# Designing a Minibinder for a Bacterial Sugar-Transport Protein, Step by Step

The target is the maltose- and glucose-specific EIICB component of a phosphotransferase system from Blautia, possibly one domain of it. Such systems import sugars into bacteria and phosphorylate them on the way. Every structure and outcome below is a model's prediction, not an experimental result.

Target sequence: MKNTDKNVDKTEKFDLKTPGREDDDDLEEEKNIELANDDYTAIAAKILEGCGGKENITSIDNCITRLRLEVKDITAVNDKVIKSAGVAGVIKPGKTSVQVIIGTKVQFVADAFSALCK

The site combines a loop (F14 to G20), an acidic stretch (E22 to E29), a patch around C63, I64, T65, R66 and R68, and a segment from I101 to F108.

The binder is a 77-residue minibinder. Starting design: SRNFPFNFGPEQLDEMERLFERVFAAGSKAEEVRILEEIMRKQGLSEEDVREFRAMTNQELAELFWRAYRLFRRAKR

Predicted complex (target, then binder):
Amino acid sequence: MKNTDKNVDKTEKFDLKTPGREDDDDLEEEKNIELANDDYTAIAAKILEGCGGKENITSIDNCITRLRLEVKDITAVNDKVIKSAGVAGVIKPGKTSVQVIIGTKVQFVADAFSALCK
Amino acid sequence: SRNFPFNFGPEQLDEMERLFERVFAAGSKAEEVRILEEIMRKQGLSEEDVREFRAMTNQELAELFWRAYRLFRRAKR
Repeated sequence: MKNTDKNVDKTEKFDLKTPGREDDDDLEEEKNIELANDDYTAIAAKILEGCGGKENITSIDNCITRLRLEVKDITAVNDKVIKSAGVAGVIKPGKTSVQVIIGTKVQFVADAFSALCK
Repeated sequence: SRNFPFNFGPEQLDEMERLFERVFAAGSKAEEVRILEEIMRKQGLSEEDVREFRAMTNQELAELFWRAYRLFRRAKR
């Protein structure tokens, strides 16, 4: 009847340092490659808020590195709000284009974003 | 899920940087896949490895790309 996991009753003293990465200026990049949050609808909703809401979105697409959006009014786009979703980056390569670098979970976020904008 | 053995040597770094920059500038998934395939070939991966790569899902491709890019960034230091 012992439903307690038994790796605590081993006398292993491998109390190694927590495997956090401690490179000076790379820490944020590696964190941004992997989303800290697996609620993709919440992440997509934050990105959408930063883009000025679904009425500002004219096109949604994605590739393997980023979410690719077109917007009606680029001045309604708030990069800080988008970055607060924990994304790897935001690029505005044209006057109406917003690209959000998502890391390894880009397809899940894109699907959630599209569902929010239906 | 697939663990192709990327190893970016110092003499390749300028070329690989240009290829990774092209991925970030690519206008479509198909273009990204073609450039990533070129990276794989320059890494000496076999034709069979490239064929497996072309059968990958979007999620697998994203994982592969970001693993390759992370290794490249570490090699540049």

In the starting model, binder W66 packs on the target's I33, T65, I101, G103 and T104. Binder E32 hydrogen-bonds to I64 and T65 and forms a salt bridge with R66. Each step tests its replacements together on the best design so far, and they are kept or dropped together.

## Step 1: W66->Y and R70->I

Problem: Both residues sit on helix 4 of the binder. Can a smaller aromatic replace W66 while R70 becomes greasy?

Solution: The pair is predicted to weaken binding greatly, so the starting design stays. W66 covers a broad patch from T65 to T104, while R70 only grazes E30 and I33. With both changed, the model finds no trustworthy placement. Tyrosine's smaller ring may fill the patch less well, though R70->I could share the blame.

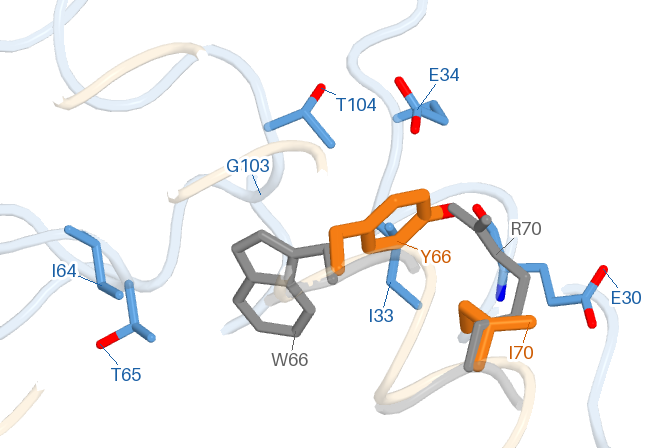
W66->Y and R70->I laid onto the earlier pose, near target I33, T65, G103 and T104 (old side chains gray, new orange, target blue). Throughout, dashed lines are the polar contacts of just the one model drawn; the text counts only contacts that most of the models share.

## Step 2: E32->A, N58->Q, R70->Y and R74->E

Problem: E32 is on helix 2, the others on helix 4. What happens when two charges go, one flips and an amide grows longer?

Solution: The modelled interface deteriorates sharply, and the starting design remains the reference. Before the change, E32 bonds to I64 and T65 and pairs with R66, N58 hydrogen-bonds to Q107, and R74 pairs with the target's E30. Afterwards no reliable pose remains. Alanine cannot offer E32's charge or hydrogen bonds, a likely contributor among four.

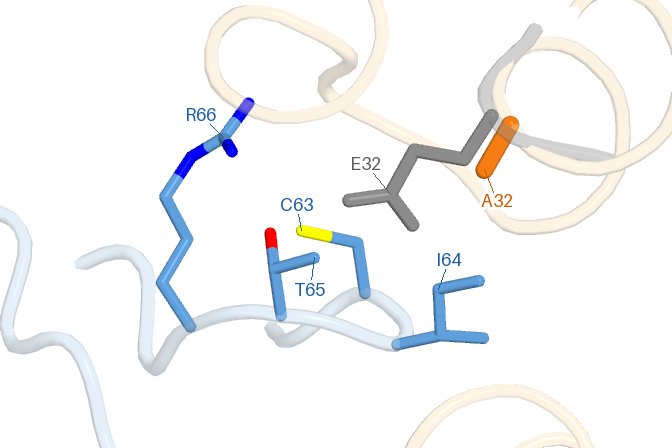
E32->A laid onto the earlier pose, near target C63, I64, T65 and R66.

## Step 3: K29->A, I35->V and K76->R

Problem: Helix 2 carries positions 29 and 35; helix 4 carries 76. Does trimming K29 help or hurt?

Solution: A predicted gain, plain in size, makes this the best design so far. K29 packs on C63 and I64; A29 keeps only C63. Positions 35 and 76 have no steady contact before or after. The pose shifts: E32 adds packing on T65 and a salt bridge with R68, and A62 reaches I64, while V23, A26 and G27 each lose a backbone hydrogen bond. The smaller alanine may permit the shift, but no single replacement is isolated.

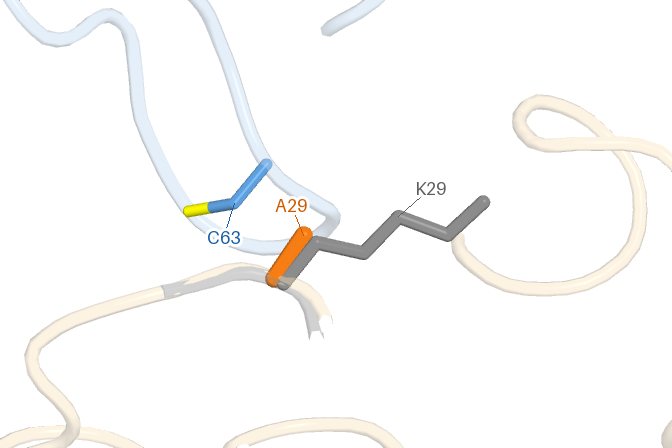
K29->A, with the old binder laid onto the new pose, near target C63.

## Step 4: F24->M, L36->M, L61->R and Y69->L

Problem: F24 ends helix 1, L36 lies on helix 2, and L61 and Y69 are on helix 4. Can the design absorb four replacements at once?

Solution: The set is predicted to bind much more tightly, and all four are carried forward. M24 keeps F14, T65 and its backbone hydrogen bond to R66, trading L16 for I101. Positions 36 and 61 have little contact either way. L69 gives up Y69's packing on I33 for a light touch on F14. Elsewhere, N58 gains hydrogen bonds to Q107 and the backbone of C63, while W66 and R70 lose contact with I33. Those polar contacts may help, but the credit cannot be divided.

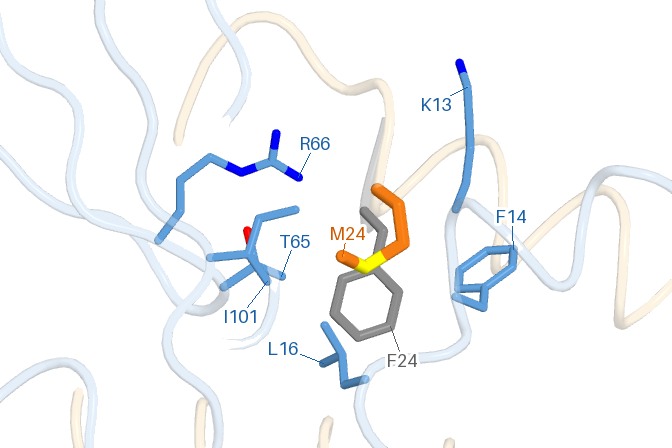
F24->M near target F14, L16, T65, R66 and I101.

## Step 5: F20->N, E32->Q and R74->H

Problem: Helix 1 offers F20, helix 2 E32 and helix 4 R74. Is glutamine, similar in size but uncharged, an adequate stand-in for glutamate?

Solution: This trio is predicted to destabilize the complex severely, and it is dropped. E32 now pairs with both R66 and R68 and hydrogen-bonds to I64 and T65; F20 has no steady contact and R74 only brushes D23. The new model has no dependable pose. Glutamine's missing charge would cost the salt bridges, which may matter here.

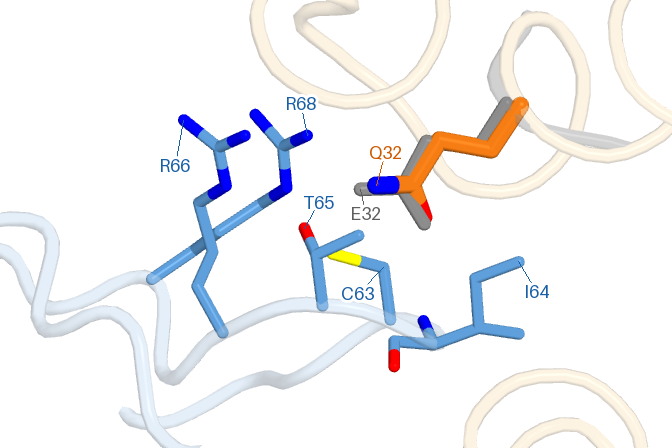
E32->Q laid onto the earlier pose, near target C63, I64, T65, R66 and R68.

## Step 6: M24->L and E32->D

Problem: Both replacements look mild: one greasy residue for another on helix 1, one acid for another on helix 2. Are they?

Solution: Together they bring a large predicted loss, so the best design so far is unchanged. M24 packs on F14, T65 and I101, and E32 holds the T65-to-R68 patch. Neither arrangement survives with confidence. Aspartate keeps the charge but is shorter, so it may not reach as far; the share due to M24->L is unknown.

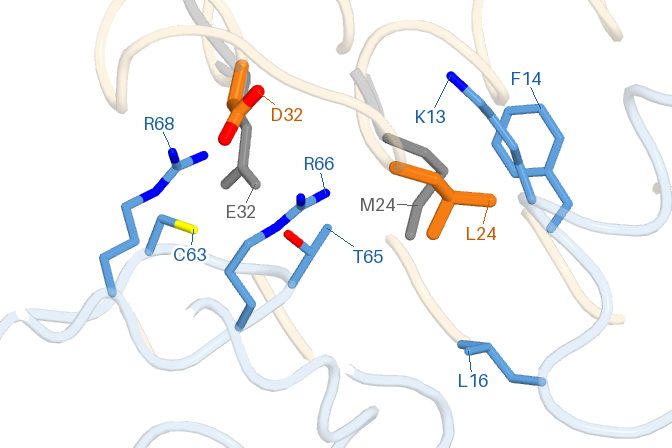
M24->L and E32->D laid onto the earlier pose, near target F14, C63, T65, R66 and R68.

## Step 7: E17->V and E21->D

Problem: These helix 1 positions have no steady target contact. Are they free to change?

Solution: Not as a pair: the modelled interface deteriorates plainly, and both revert. Neither the old nor the new residues hold a steady contact, yet the pose shifts. The contacts do not explain the loss.

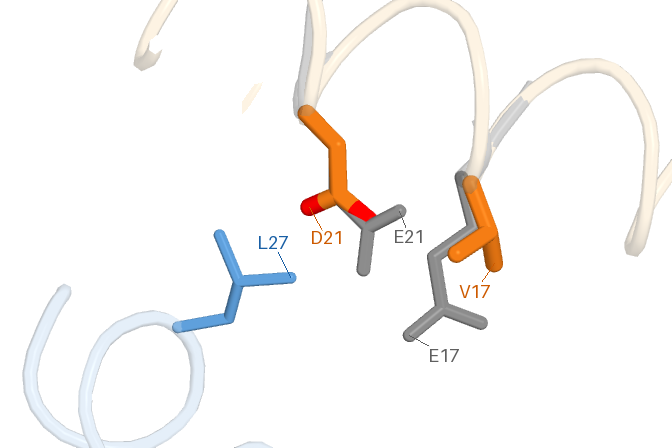
E17->V and E21->D, with the old binder laid onto the new pose, near target L27.

## Step 8: M24->F, K42->R and R77->Q

Problem: Phenylalanine returns at the end of helix 1, with swaps on helix 2 and in the final loop. Does the earlier residue still fit?

Solution: Predicted binding is about the same, so the replacements are not adopted. F24 keeps M24's packing on F14, T65 and I101 and its backbone hydrogen bond to R66, and adds L16. Positions 42 and 77 touch nothing steadily. Both side chains are large and hydrophobic, which may be why the swap is tolerated.

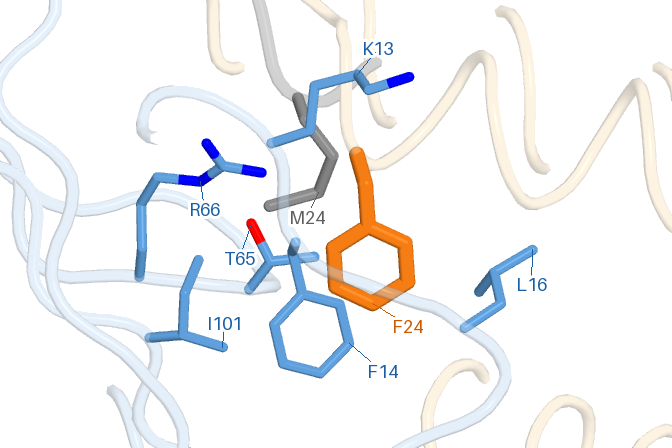
M24->F near target F14, L16, T65, R66 and I101.

## Step 9: V33->I and R77->Q

Problem: V33 is on helix 2 and R77 is the last residue. Can small edits at the margins matter?

Solution: The modelled interface improves plainly, and both are carried forward. Neither old residue has a steady contact; I33 now lightly touches the target's I64, and Q77 lightly touches P19. Such faint contacts hardly account for the gain, and the two are not separated.

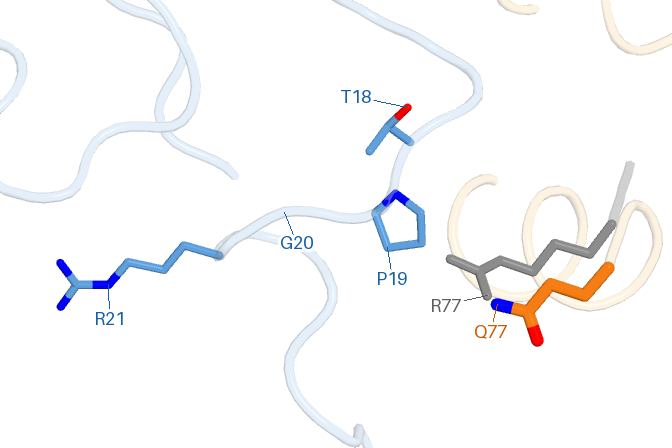
R77->Q near target T18, P19, G20 and R21.

## Step 10: R73->A and R76->L

Problem: Two helix 4 arginines become uncharged. What do they contribute?

Solution: Binding is predicted to weaken greatly without them, so they stay. R73 hydrogen-bonds to the backbone of D15, L16 and T18, packs on L16 and P19, and pairs with E22 and D23. R76 sits near K17, a like charge. The variant yields no confident placement. Alanine can replace none of R73's polar contacts, a plausible cause.

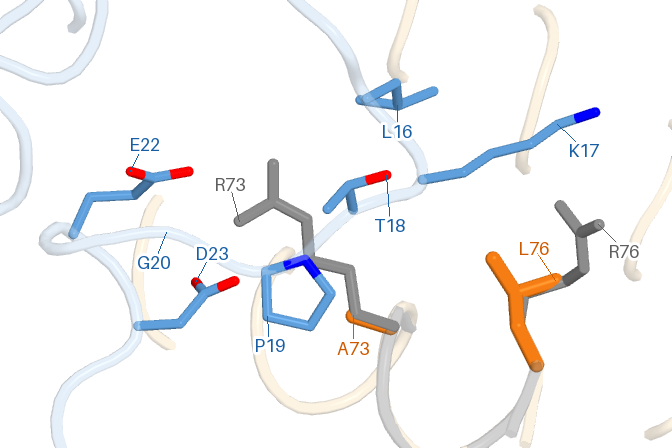
R73->A and R76->L laid onto the earlier pose, near target L16, K17, T18, P19, E22 and D23.

## Step 11: A29->M, N58->Y, Q59->K and R67->H

Problem: One helix 2 residue and three on helix 4 change. Can bulkier or charged side chains work here?

Solution: A large predicted loss follows, and none is kept. N58 hydrogen-bonds to Q107 and the backbone of C63; Q59 does so to the backbone of T104 and packs on Q107 and F108. A29 packs on C63, and R67 barely meets D26. The model loses its confident pose, perhaps because N58 and Q59 are closely fitted, but four changes blur the cause.

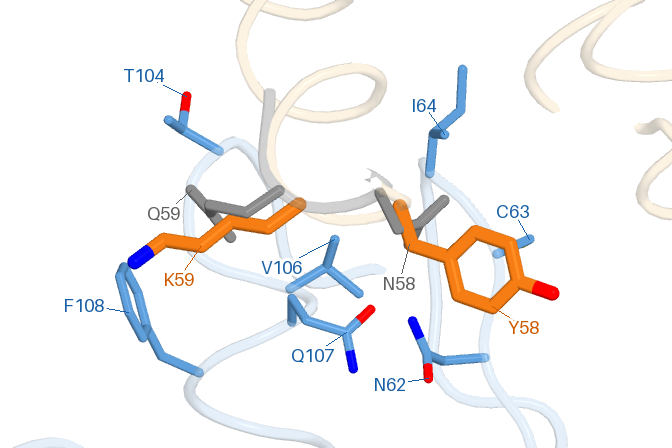
N58->Y and Q59->K laid onto the earlier pose, near target C63, I64, T104, Q107 and F108.

## Step 12: D14->P and A29->K

Problem: Proline enters helix 1, and lysine returns to helix 2. Does position 29 still accept it?

Solution: The combination is predicted to bind far more weakly, so it is set aside. K29 still packs on C63, and position 14 touches nothing. Elsewhere, M24 loses I101, E32 loses its salt bridge with R68, and W66 loses E22. Proline often disrupts helices, which might contribute, but A29->K is not cleared.

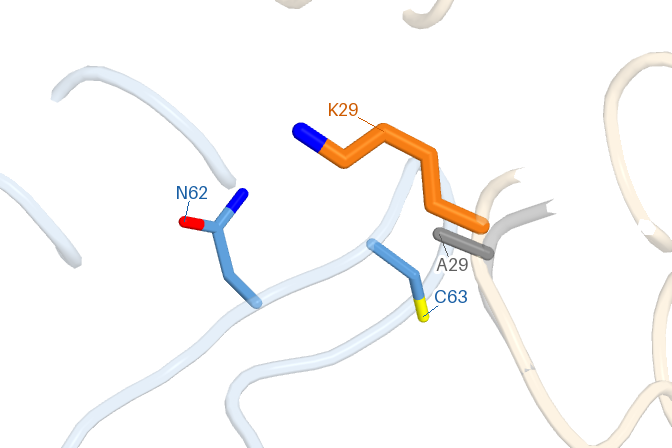
A29->K near target N62 and C63.

## Step 13: A26->L, E32->F, L69->I and R76->Q

Problem: A loop residue, a helix 2 acid and two helix 4 positions change. Could an aromatic serve at position 32?

Solution: The complex is predicted to be strongly destabilized, and the best design so far stands. A26 hydrogen-bonds to R68 through its backbone, L69 packs on L16, and E32 anchors the R66 and R68 side. No confident pose replaces these. Phenylalanine cannot form E32's salt bridges, one likely factor among several.

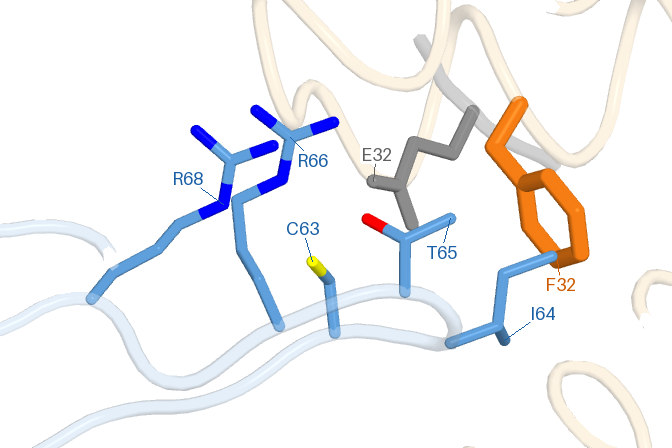
E32->F laid onto the earlier pose, near target C63, I64, T65, R66 and R68.

## Step 14: Q59->R, R61->H and R76->K

Problem: All three lie on helix 4. Can Q59 become a long, charged residue?

Solution: Predicted binding falls steeply, and all three are rejected. Q59's hydrogen bond to T104 and packing on Q107 and F108 are no longer modelled with confidence. R61 barely meets I64, and R76->K keeps the positive charge near K17. Arginine's extra size may fit poorly at 59, though nothing isolates it.

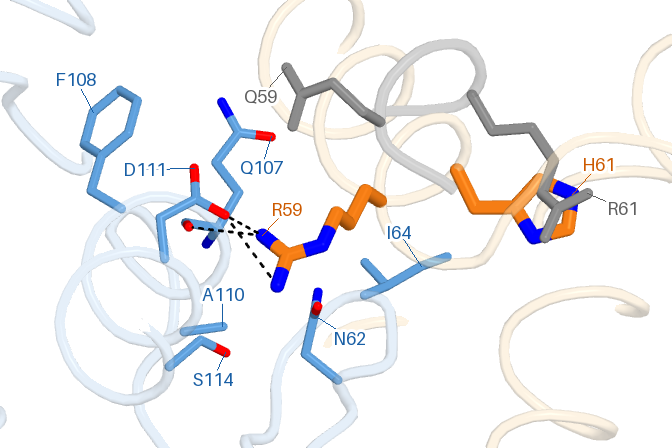
Q59->R and R61->H near target I64, Q107 and F108.

## Step 15: E17->W and M24->D

Problem: On helix 1, an acid becomes a large aromatic and a greasy residue becomes an acid. Will the site accept the exchange?

Solution: It is predicted to weaken binding severely, and both revert. E17 now pairs with K17 of the target, and M24 packs on F14, T65 and I101. The variant has no trustworthy pose. A charged aspartate is a poor match for M24's largely hydrophobic surroundings, a probable contributor.

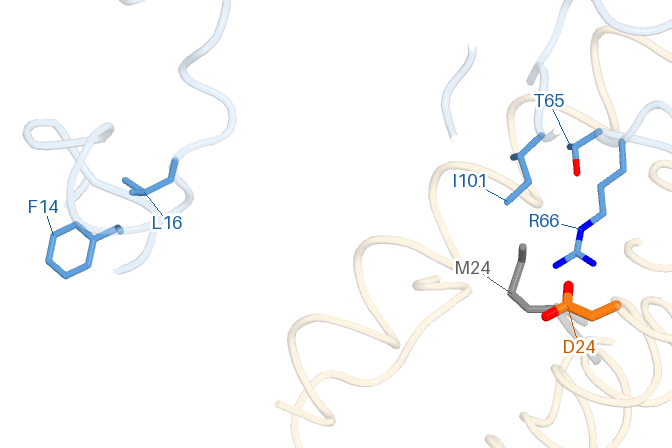
M24->D near target F14, L16, T65, R66 and I101.

## Step 16: W66->H, R70->P and R73->W

Problem: Three helix 4 residues change at once. Can histidine do tryptophan's job?

Solution: The result is a large predicted loss, leaving the best design so far in place. W66 packs from F14 to T104 and hydrogen-bonds to the backbone of I64 and G103; R70 packs on D23, and R73 grips the loop. None of this is recovered confidently. Histidine is smaller than tryptophan, but proline within a helix could be equally damaging.

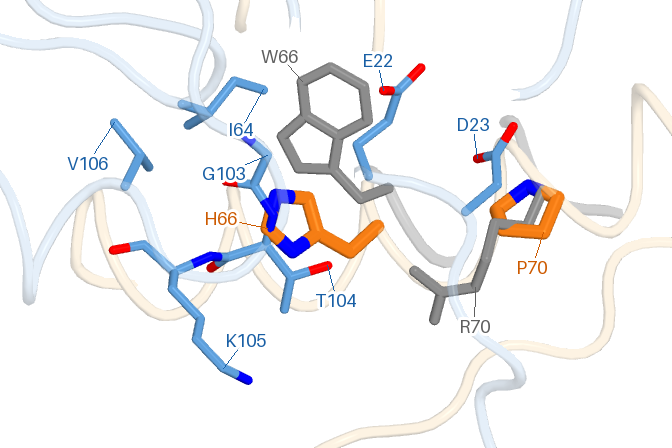
W66->H and R70->P laid onto the earlier pose, near target E22, D23, I64, G103 and T104.

## Step 17: E32->D, E63->M and L69->V

Problem: Aspartate is tried again on helix 2, with two helix 4 changes. Does it fare differently in new company?

Solution: No; the modelled interface again deteriorates greatly, and nothing is kept. E32's contacts from C63 to R68, E63's packing on T104 and L69's on L16 all lose their confident pose. Aspartate's shorter reach fits the result but is not proven by it.

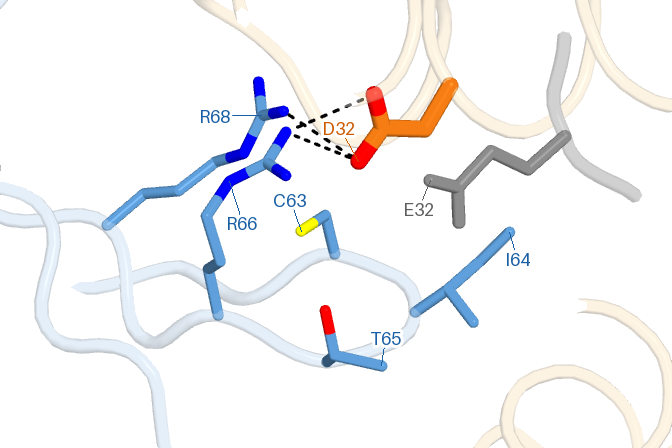
E32->D near target C63, I64, T65, R66 and R68.

## Step 18: E21->L, I33->P, R70->N and R73->V

Problem: Helices 1, 2 and 4 all change, two arginines among them. Can the binder do without those charges?

Solution: It is predicted to bind far more weakly, so the replacements are discarded. E21 packs on L16, I33 barely touches I64, R70 packs on D23, and R73 bonds and pairs across D15 to D23. No reliable placement remains. Valine cannot supply R73's charge, though I33->P may also disturb its helix.

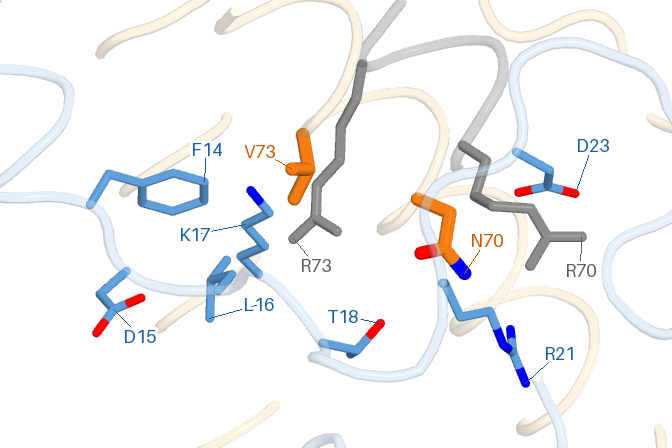
R70->N and R73->V near target D15, L16, K17, T18 and D23.

## The best design overall

The design from the V33->I and R77->Q step is the best overall, and it is predicted to bind far more tightly than the start.

Final sequence: SRNFPFNFGPEQLDEMERLFERVMAAGSAAEEIRVMEEIMRKQGLSEEDVREFRAMTNQERAELFWRALRLFRRARQ

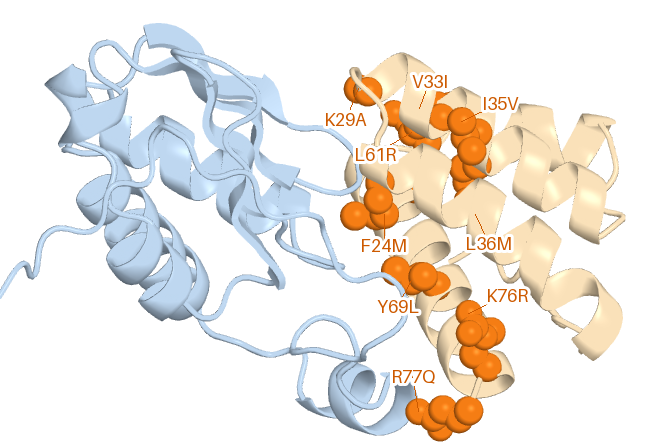
The whole final complex, with the target pale blue, the binder pale orange and side chains that differ from the start as orange spheres.

## What this target wants from a binder

The predictions favor a long acid at E32, facing T65, R66 and R68: alanine, glutamine, phenylalanine and aspartate all appear only in steps with large losses. They favor a broad aromatic at W66, over T65 to T104, where tyrosine and histidine fare badly in company. R73 suits the target's D15-to-D23 stretch with its length and positive charge; alanine, tryptophan and valine all coincide with large losses.

Position 24 wants a large hydrophobic side chain near F14, T65 and I101. Methionine and phenylalanine score alike in combination, while leucine and aspartate occur only in losing sets. N58 and Q59 favor their present polar side chains near C63, T104 and Q107. At 29, small alanine is favored over lysine or methionine, though never tested alone.

Avoid putting a negative charge in the hydrophobic patch, stripping charge from E32 or R73, or placing proline in a helix. Since every step combined replacements, these are leanings, and single replacements would be the natural next test.